Designing a nanobody against a NO VEIN C-terminal domain protein

The target is a Protein NO VEIN C-terminal domain-containing protein from Morganellaceae, possibly a single domain of it: MNNIKKKGYHREHIYPNESFVQESIEKHFISKGFDIENKPNVDLSCVHPESRESWMIEAKGQSKSIGVDFKTAIGQIIFRMDNDDYKYGIAVPNTKQYLAQINKVPDLVIERLRLVFFVVSEDGSVSTLN

The starting binder is a nanobody (VHH): QGQLVESGGGLVQPGGSLRLSCADAGSLFALLYMGWYRQAPGKERELVARISFKGNTKYADFVKGRFTISRDNAKSTLYLQMNSLKPEDTAMYYCAKVNVPGWDSSGDYWGQGTRVTVSA

Computed backbone of the complex, before any changes:
Amino acid sequence: MNNIKKKGYHREHIYPNESFVQESIEKHFISKGFDIENKPNVDLSCVHPESRESWMIEAKGQSKSIGVDFKTAIGQIIFRMDNDDYKYGIAVPNTKQYLAQINKVPDLVIERLRLVFFVVSEDGSVSTLN
Amino acid sequence: QGQLVESGGGLVQPGGSLRLSCADAGSLFALLYMGWYRQAPGKERELVARISFKGNTKYADFVKGRFTISRDNAKSTLYLQMNSLKPEDTAMYYCAKVNVPGWDSSGDYWGQGTRVTVSA
């Protein structure tokens, strides 16, 4: 829910802002047994201690320029793709605008980059699309 | 979110055909990579076919052109048309979302499946 036009940005995790999406994706991976890693300049880095499954994920929330933000998230994740041991994902809120952006990504790009999309709902639940 | 419900299995003779259906009650079906998996007694579950949200398909080698995966996003339904069935195709058949990258078989929506039996 957007604030009144003149108000400042709140720090609370309010859906669909980026901090809500970030918290939701972190909780999602923690609930699956992953340990959060402290890595600079990445929104989420985590490793499962038993399976060694490893992820780096960029989170985006509601903004005035969703198309630019979505393309920026793709660029950010690409610059982190320097480790074959990691899986890479982008987390966005379950909004028509973000779903439309995901639908525009070519299958070839998704498959060659091994890119995974997570969609976060208002209740904090996370759906993995691919 | 949604739950996947498979149907359309049954008993058929070798050379026969079946059409499997998988209904998804979830709102995100149109964006999911979907797949059909099978598990024969005493064997591991294996991917049969997958289809991207844009309709691009891939098939396991054993399919050899006999099966066709398709989707109807308006009905939130995934299909597997199985022709020229062989006794080796006898298995429980499941639909699931497919995790990229790779052909891994993990999925969150595994239902009861639908049984396909091919025997004389």

The site combines a mostly helical stretch, including target L99, N103, D107, I110 and E111, with the chain's end, target T128 to N130. Of the binder's three recognition loops, CDR1 lies against target L99 and L129, CDR2 faces the acidic target D107 and E111, and CDR3 meets target R114 and N130.

Numbering runs sequentially along each chain and follows no antibody scheme. Residues belong to the binder unless marked as the target's. All structures and binding outcomes here are computed, with nothing measured. Each variant is built on and compared with the incumbent, the best design so far, and only one that ranks higher is carried forward.

1. What does V100F+P101S do in CDR3? Result: the variant ranks about level, so the starting design stays. V100 rests against target R114 and N130 and shares a backbone hydrogen bond with the latter. F100 reaches target I110 and E111 but lacks that bond, while S101 gives up proline's contact with target R114. The gains and losses may cancel.

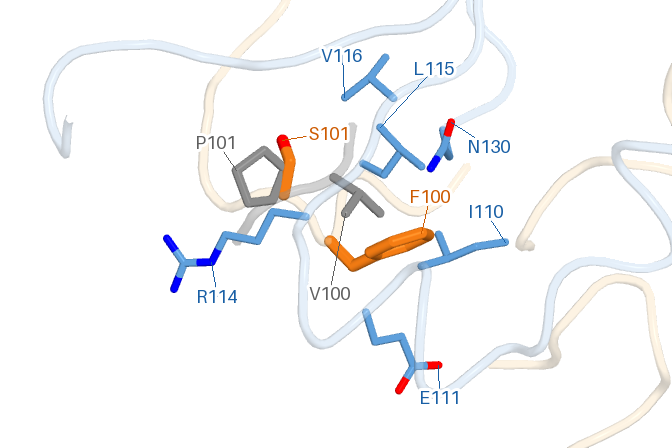
V100F+P101S near target I110, E111, R114 and N130, with old side chains gray, new ones orange and target residues blue. Each close-up shows one of several predicted models, with close polar atoms joined by dashes; some don't hold up in repeat predictions, and the text doesn't count them.

2. How does L31I in CDR1 fare? Result: it is predicted to bind worse. L31 sits against the hydrophobic target L99 and L129, and the variant cannot be placed reliably. Isoleucine branches closer to the backbone than leucine, so its shape may fit this patch less well.

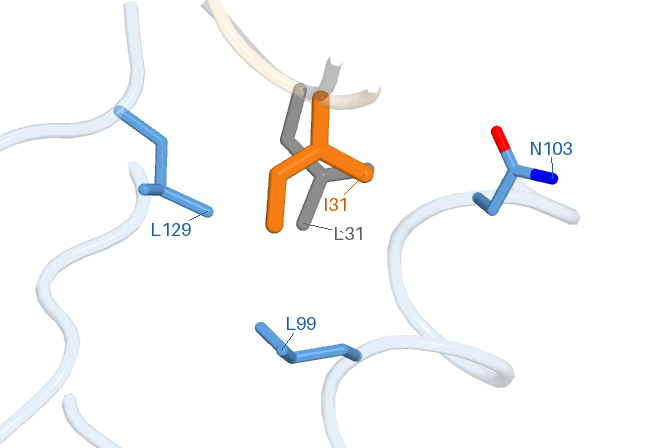
L31I beside target L99, N103 and L129.

3. What follows from K54N in CDR2? Result: the variant ranks lower. K54 hydrogen-bonds to the backbone of target N103 and lies against target D107. No dependable structure emerges with asparagine, which plausibly lacks the reach and charge that suit this spot.

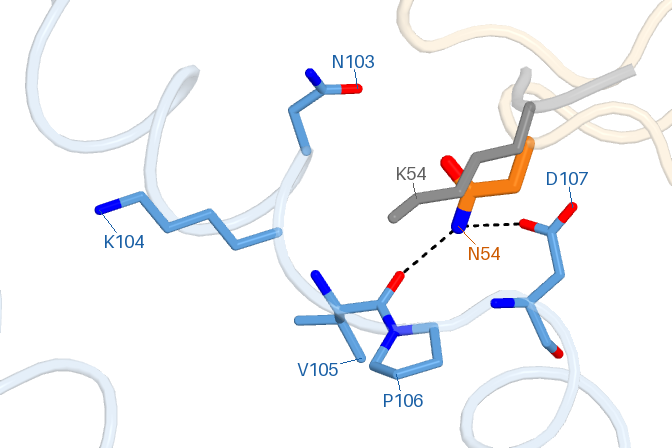
K54N beside the target stretch from N103 to D107.

4. What is the effect of L28D in CDR1? Result: it is predicted to diminish binding sharply. L28 makes a nonpolar contact with target L129. The variant's placement is uncertain, but a charged carboxylate would probably be costly to strip of water beside that leucine.

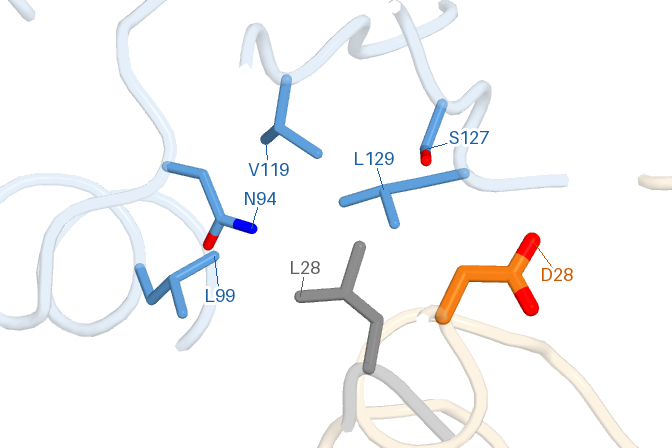
L28D with target N94, L99 and L129.

5. How does L28V+V100W+P101E compare? Result: it ranks far lower. The original residues touch target L129 from CDR1 and target R114 and N130 from CDR3. With no trustworthy model of the new complex, the shorter valine, bulky tryptophan and charged glutamate all remain possible causes.

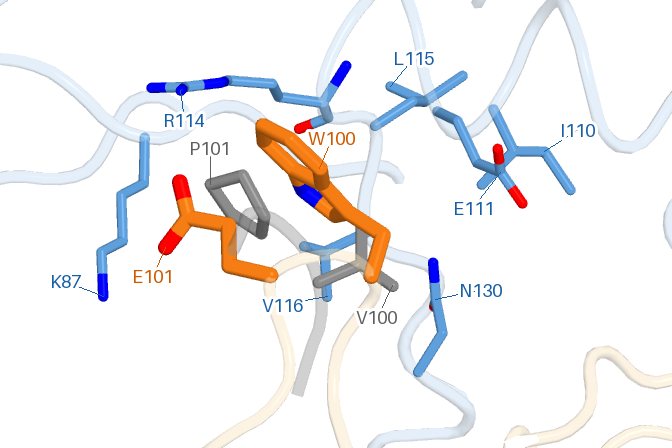
V100W+P101E, with the variant laid onto the earlier design's pose, near target R114 and N130.

6. What about P101A alone? Result: it is predicted to boost binding and becomes the incumbent. Alanine keeps proline's contact with target R114 and adds a hydrogen bond to it through the binder's backbone. K54 also gains a bond to the backbone of target V105. Removing the proline ring may let CDR3 settle more comfortably.

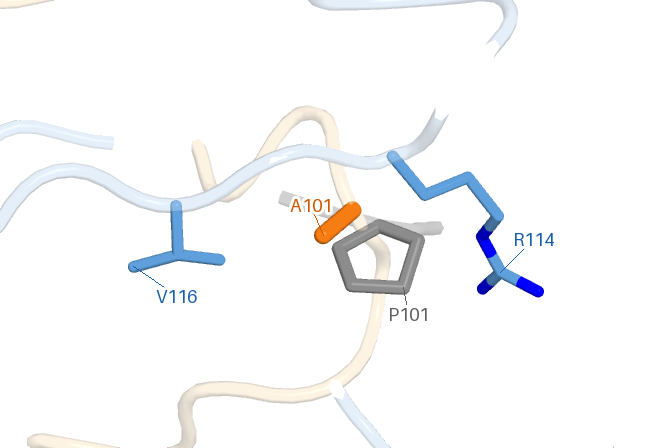
P101A next to target R114 and V116.

7. Where does F53S in CDR2 rank? Result: it ranks higher and is carried forward. F53 leans on target N103 and I110, whereas serine only grazes target N103 and D107. A101 also loses its hydrogen bond to target R114. The contacts do not explain the improvement.

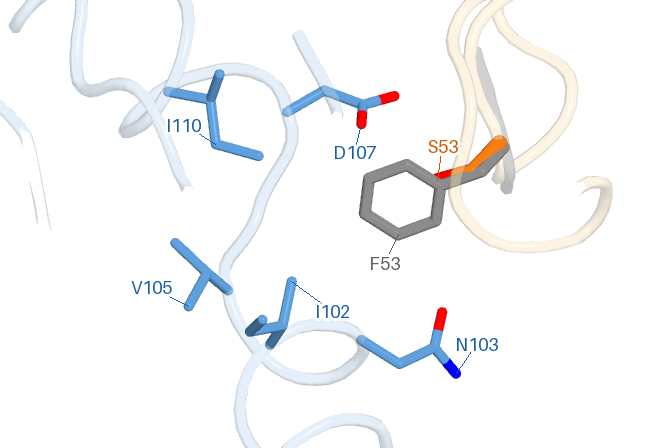
F53S among target N103, D107 and I110.

8. What happens with K54N+V98I+W103L? Result: the variant is predicted to bind far worse. In the incumbent, K54 bonds to the target backbone and forms a salt bridge with target D107, V98 brushes target N130, and W103 rests on target K87. The new contacts cannot be modelled reliably. K54N is suspect after variant 3, but its share of this drop is unknown.

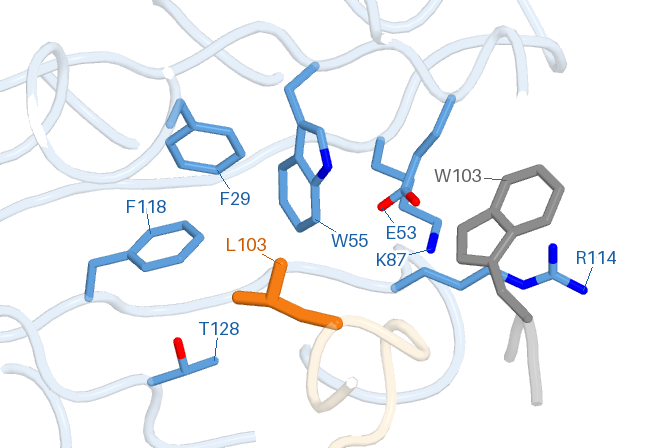
W103L, with the variant laid onto the earlier design's pose, near target E53, W55 and K87.

9. How does K54N alone fare on this incumbent? Result: it again ranks lower. Asparagine hydrogen-bonds to target D107, but loses the salt bridge and the bonds to the backbone of target N103 and V105. Y33 shifts its bonding from target E111 to target L129, and A101 gains a bond to target K87, apparently without compensating. The larger drop in variant 8 suggests that its other substitutions add a cost.

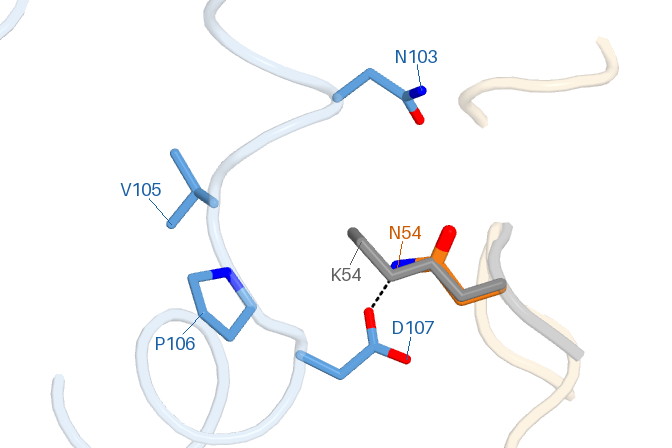
K54N with target N103, V105, P106 and D107.

10. What does L28T+S52N+N56D do? Result: predicted binding is much diminished. L28 touches target L99 and L129, while S52 and N56 both hydrogen-bond to target D107. The variant has no well-defined placement. D56 might repel that aspartate and T28 offers less nonpolar surface, but the effects cannot be separated here.

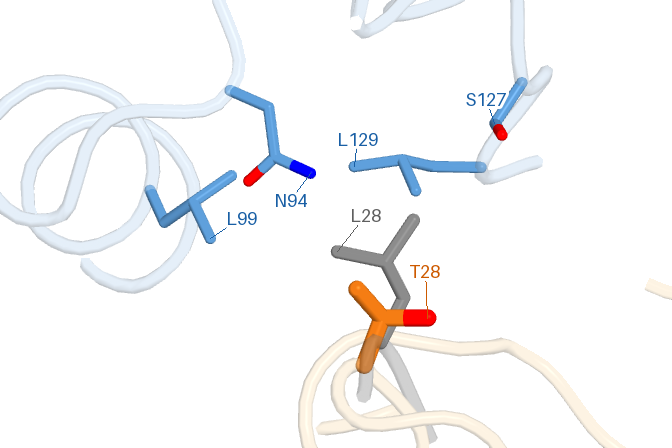
L28T, with the variant laid onto the earlier design's pose, near target N94, L99 and L129.

11. How does Y33Q in CDR1 compare? Result: it is predicted to bind worse. Y33 hydrogen-bonds to target D107 and E111 and lies against the latter. Glutamine merely skims target L129, and L28 loses touch with target L99. A broad aromatic ring seems to fill this space better than a flexible amide.

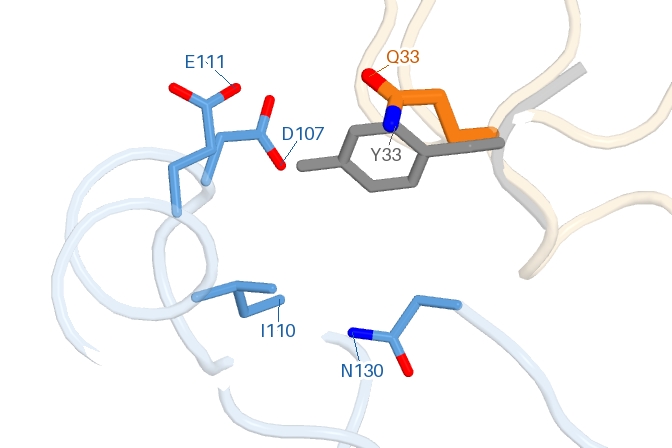
Y33Q facing target D107, I110, E111 and N130.

12. What comes of L31Y+G102Y? Result: the pair ranks higher, giving a new incumbent. Y31 retains leucine's contacts with target L99 and L129, though not target N103. G102 has no lasting contact, whereas Y102 hydrogen-bonds to target E53 and lies against target E53, W55 and K87. Y33 also trades target E111 for target L129 and N130, and W103 leaves target K87. The added CDR3 surface is a plausible cause, but neither substitution is tested alone.

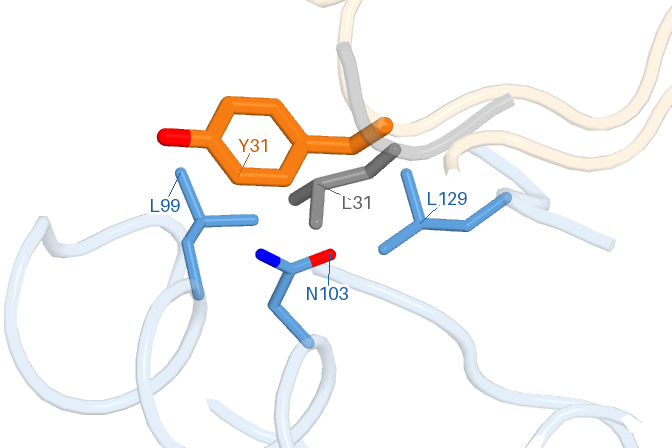
L31Y beside target L99, N103 and L129.

13. What is the effect of V98I+V100A in CDR3? Result: it is predicted to diminish binding. Position 98 hardly reaches the target with either side chain. A100 keeps the backbone bond to target N130 but loses valine's packing against target I110, R114 and N130, and A101 shifts from target W55 and K87 to target R114. The lost packing may be responsible, although V98I could contribute.

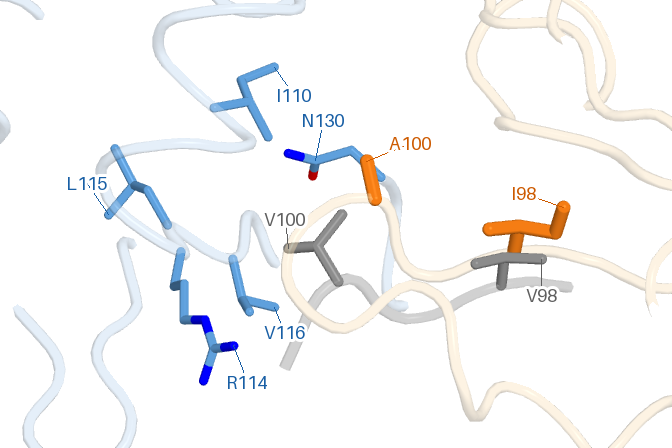
V98I+V100A near target I110, R114 and N130.

14. How does K54I fare? Result: the variant ranks far lower. Isoleucine only brushes target N103, and its side chain can replace neither lysine's hydrogen bonds to the target backbone nor its salt bridge with target D107. V100 loses its packing too. Asparagine's milder penalty suggests that a polar group preserves part of lysine's role.

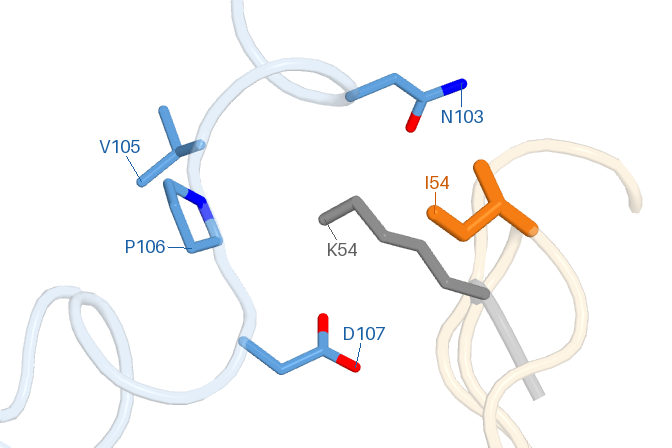
K54I beside target N103, V105 and D107.

15. What happens with L32Y+Y33W+S105G? Result: the variant is predicted to bind better and takes over as incumbent. Y32 keeps leucine's contact with target L129 and adds target T128. W33 gives up tyrosine's hydrogen bond to target D107 but spreads across target D107, I110, E111 and N130, retaining the backbone bond to target L129. Position 105 has no stable contact before or after. Elsewhere, D108 gains a salt bridge with target K32, and Y102 leaves target W55 while its backbone bonds to target R114. Wider aromatic coverage may help, but the credit belongs to the set.

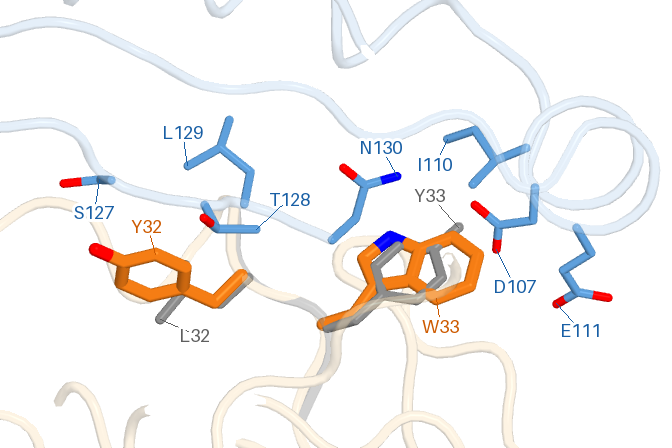
L32Y+Y33W with target D107, I110, E111 and T128 to N130.

16. Where does Y31F+S53T+N56Y rank? Result: it ranks lower. F31 touches target L99 and L129 as tyrosine does, and position 53 still scarcely meets target N103. Y56 replaces a hydrogen bond to target D107 with packing against target D107 and E111, and Y102 loses its bond to target R114. The missing hydrogen bonds may matter, though no substitution is isolated.

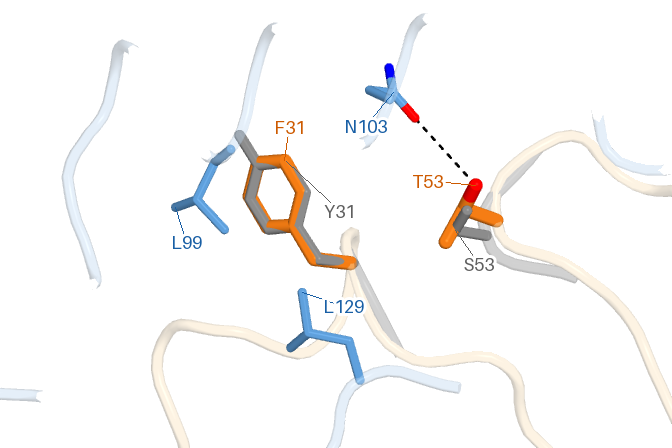
Y31F+S53T near target L99, N103 and L129.

17. What does L28T do alone? Result: it is predicted to bind worse. L28 now rests on target N94 and L99, while threonine holds no consistent contact. Y31 also parts from target L129, Y102 loses its bond to target R114, and D108 loses its salt bridge with target K32. Leucine's nonpolar reach may help seat the wider interface.

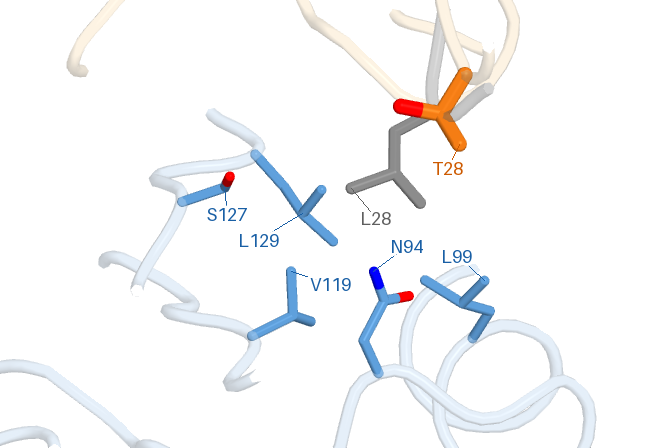
L28T among target N94, L99 and L129.

The best design overall is variant 15, which carries L31Y+L32Y+Y33W+F53S+P101A+G102Y+S105G. It ranks far higher than the start, and its interface is predicted with confidence.

Its sequence is: QGQLVESGGGLVQPGGSLRLSCADAGSLFAYYWMGWYRQAPGKERELVARISSKGNTKYADFVKGRFTISRDNAKSTLYLQMNSLKPEDTAMYYCAKVNVAYWDGSGDYWGQGTRVTVSA

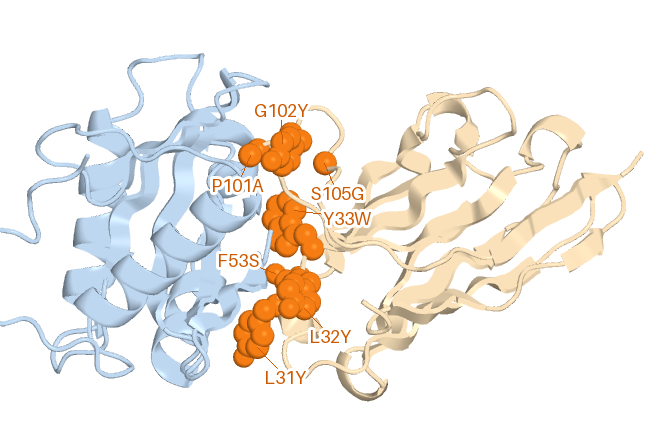
The whole final complex, with the target pale blue, the binder pale orange and side chains that differ from the start as orange spheres.

Against this target, the predictions favor a CDR1 that covers the hydrophobic target L99, I110 and L129. That means leucine at 28 and, in the best combination, aromatic rings at 31, 32 and 33, with the backbone of 33 bonded to target L129.

In CDR2 they favor positive charge and hydrogen-bond donors. K54 links target D107 with the backbone of target N103 and V105, while S52 and N56 also bond to target D107. R50 and K58 pair with target E111, though neither is varied. At 53, serine is preferred to phenylalanine.

In CDR3 they favor a residue at 100 large enough to pack against target I110 and N130, such as valine, and alanine over proline at 101. Y102 extends the interface to target E53 and K87, and D108 pairs with target K32.

The changes to avoid, by these predictions, are short polar or charged residues at 28, isoleucine at 31, glutamine at 33 and a neutral residue at 54, especially a hydrophobic one. Shrinking V100 or replacing S52 or N56 also looks unfavorable, although that evidence comes only from combined substitutions.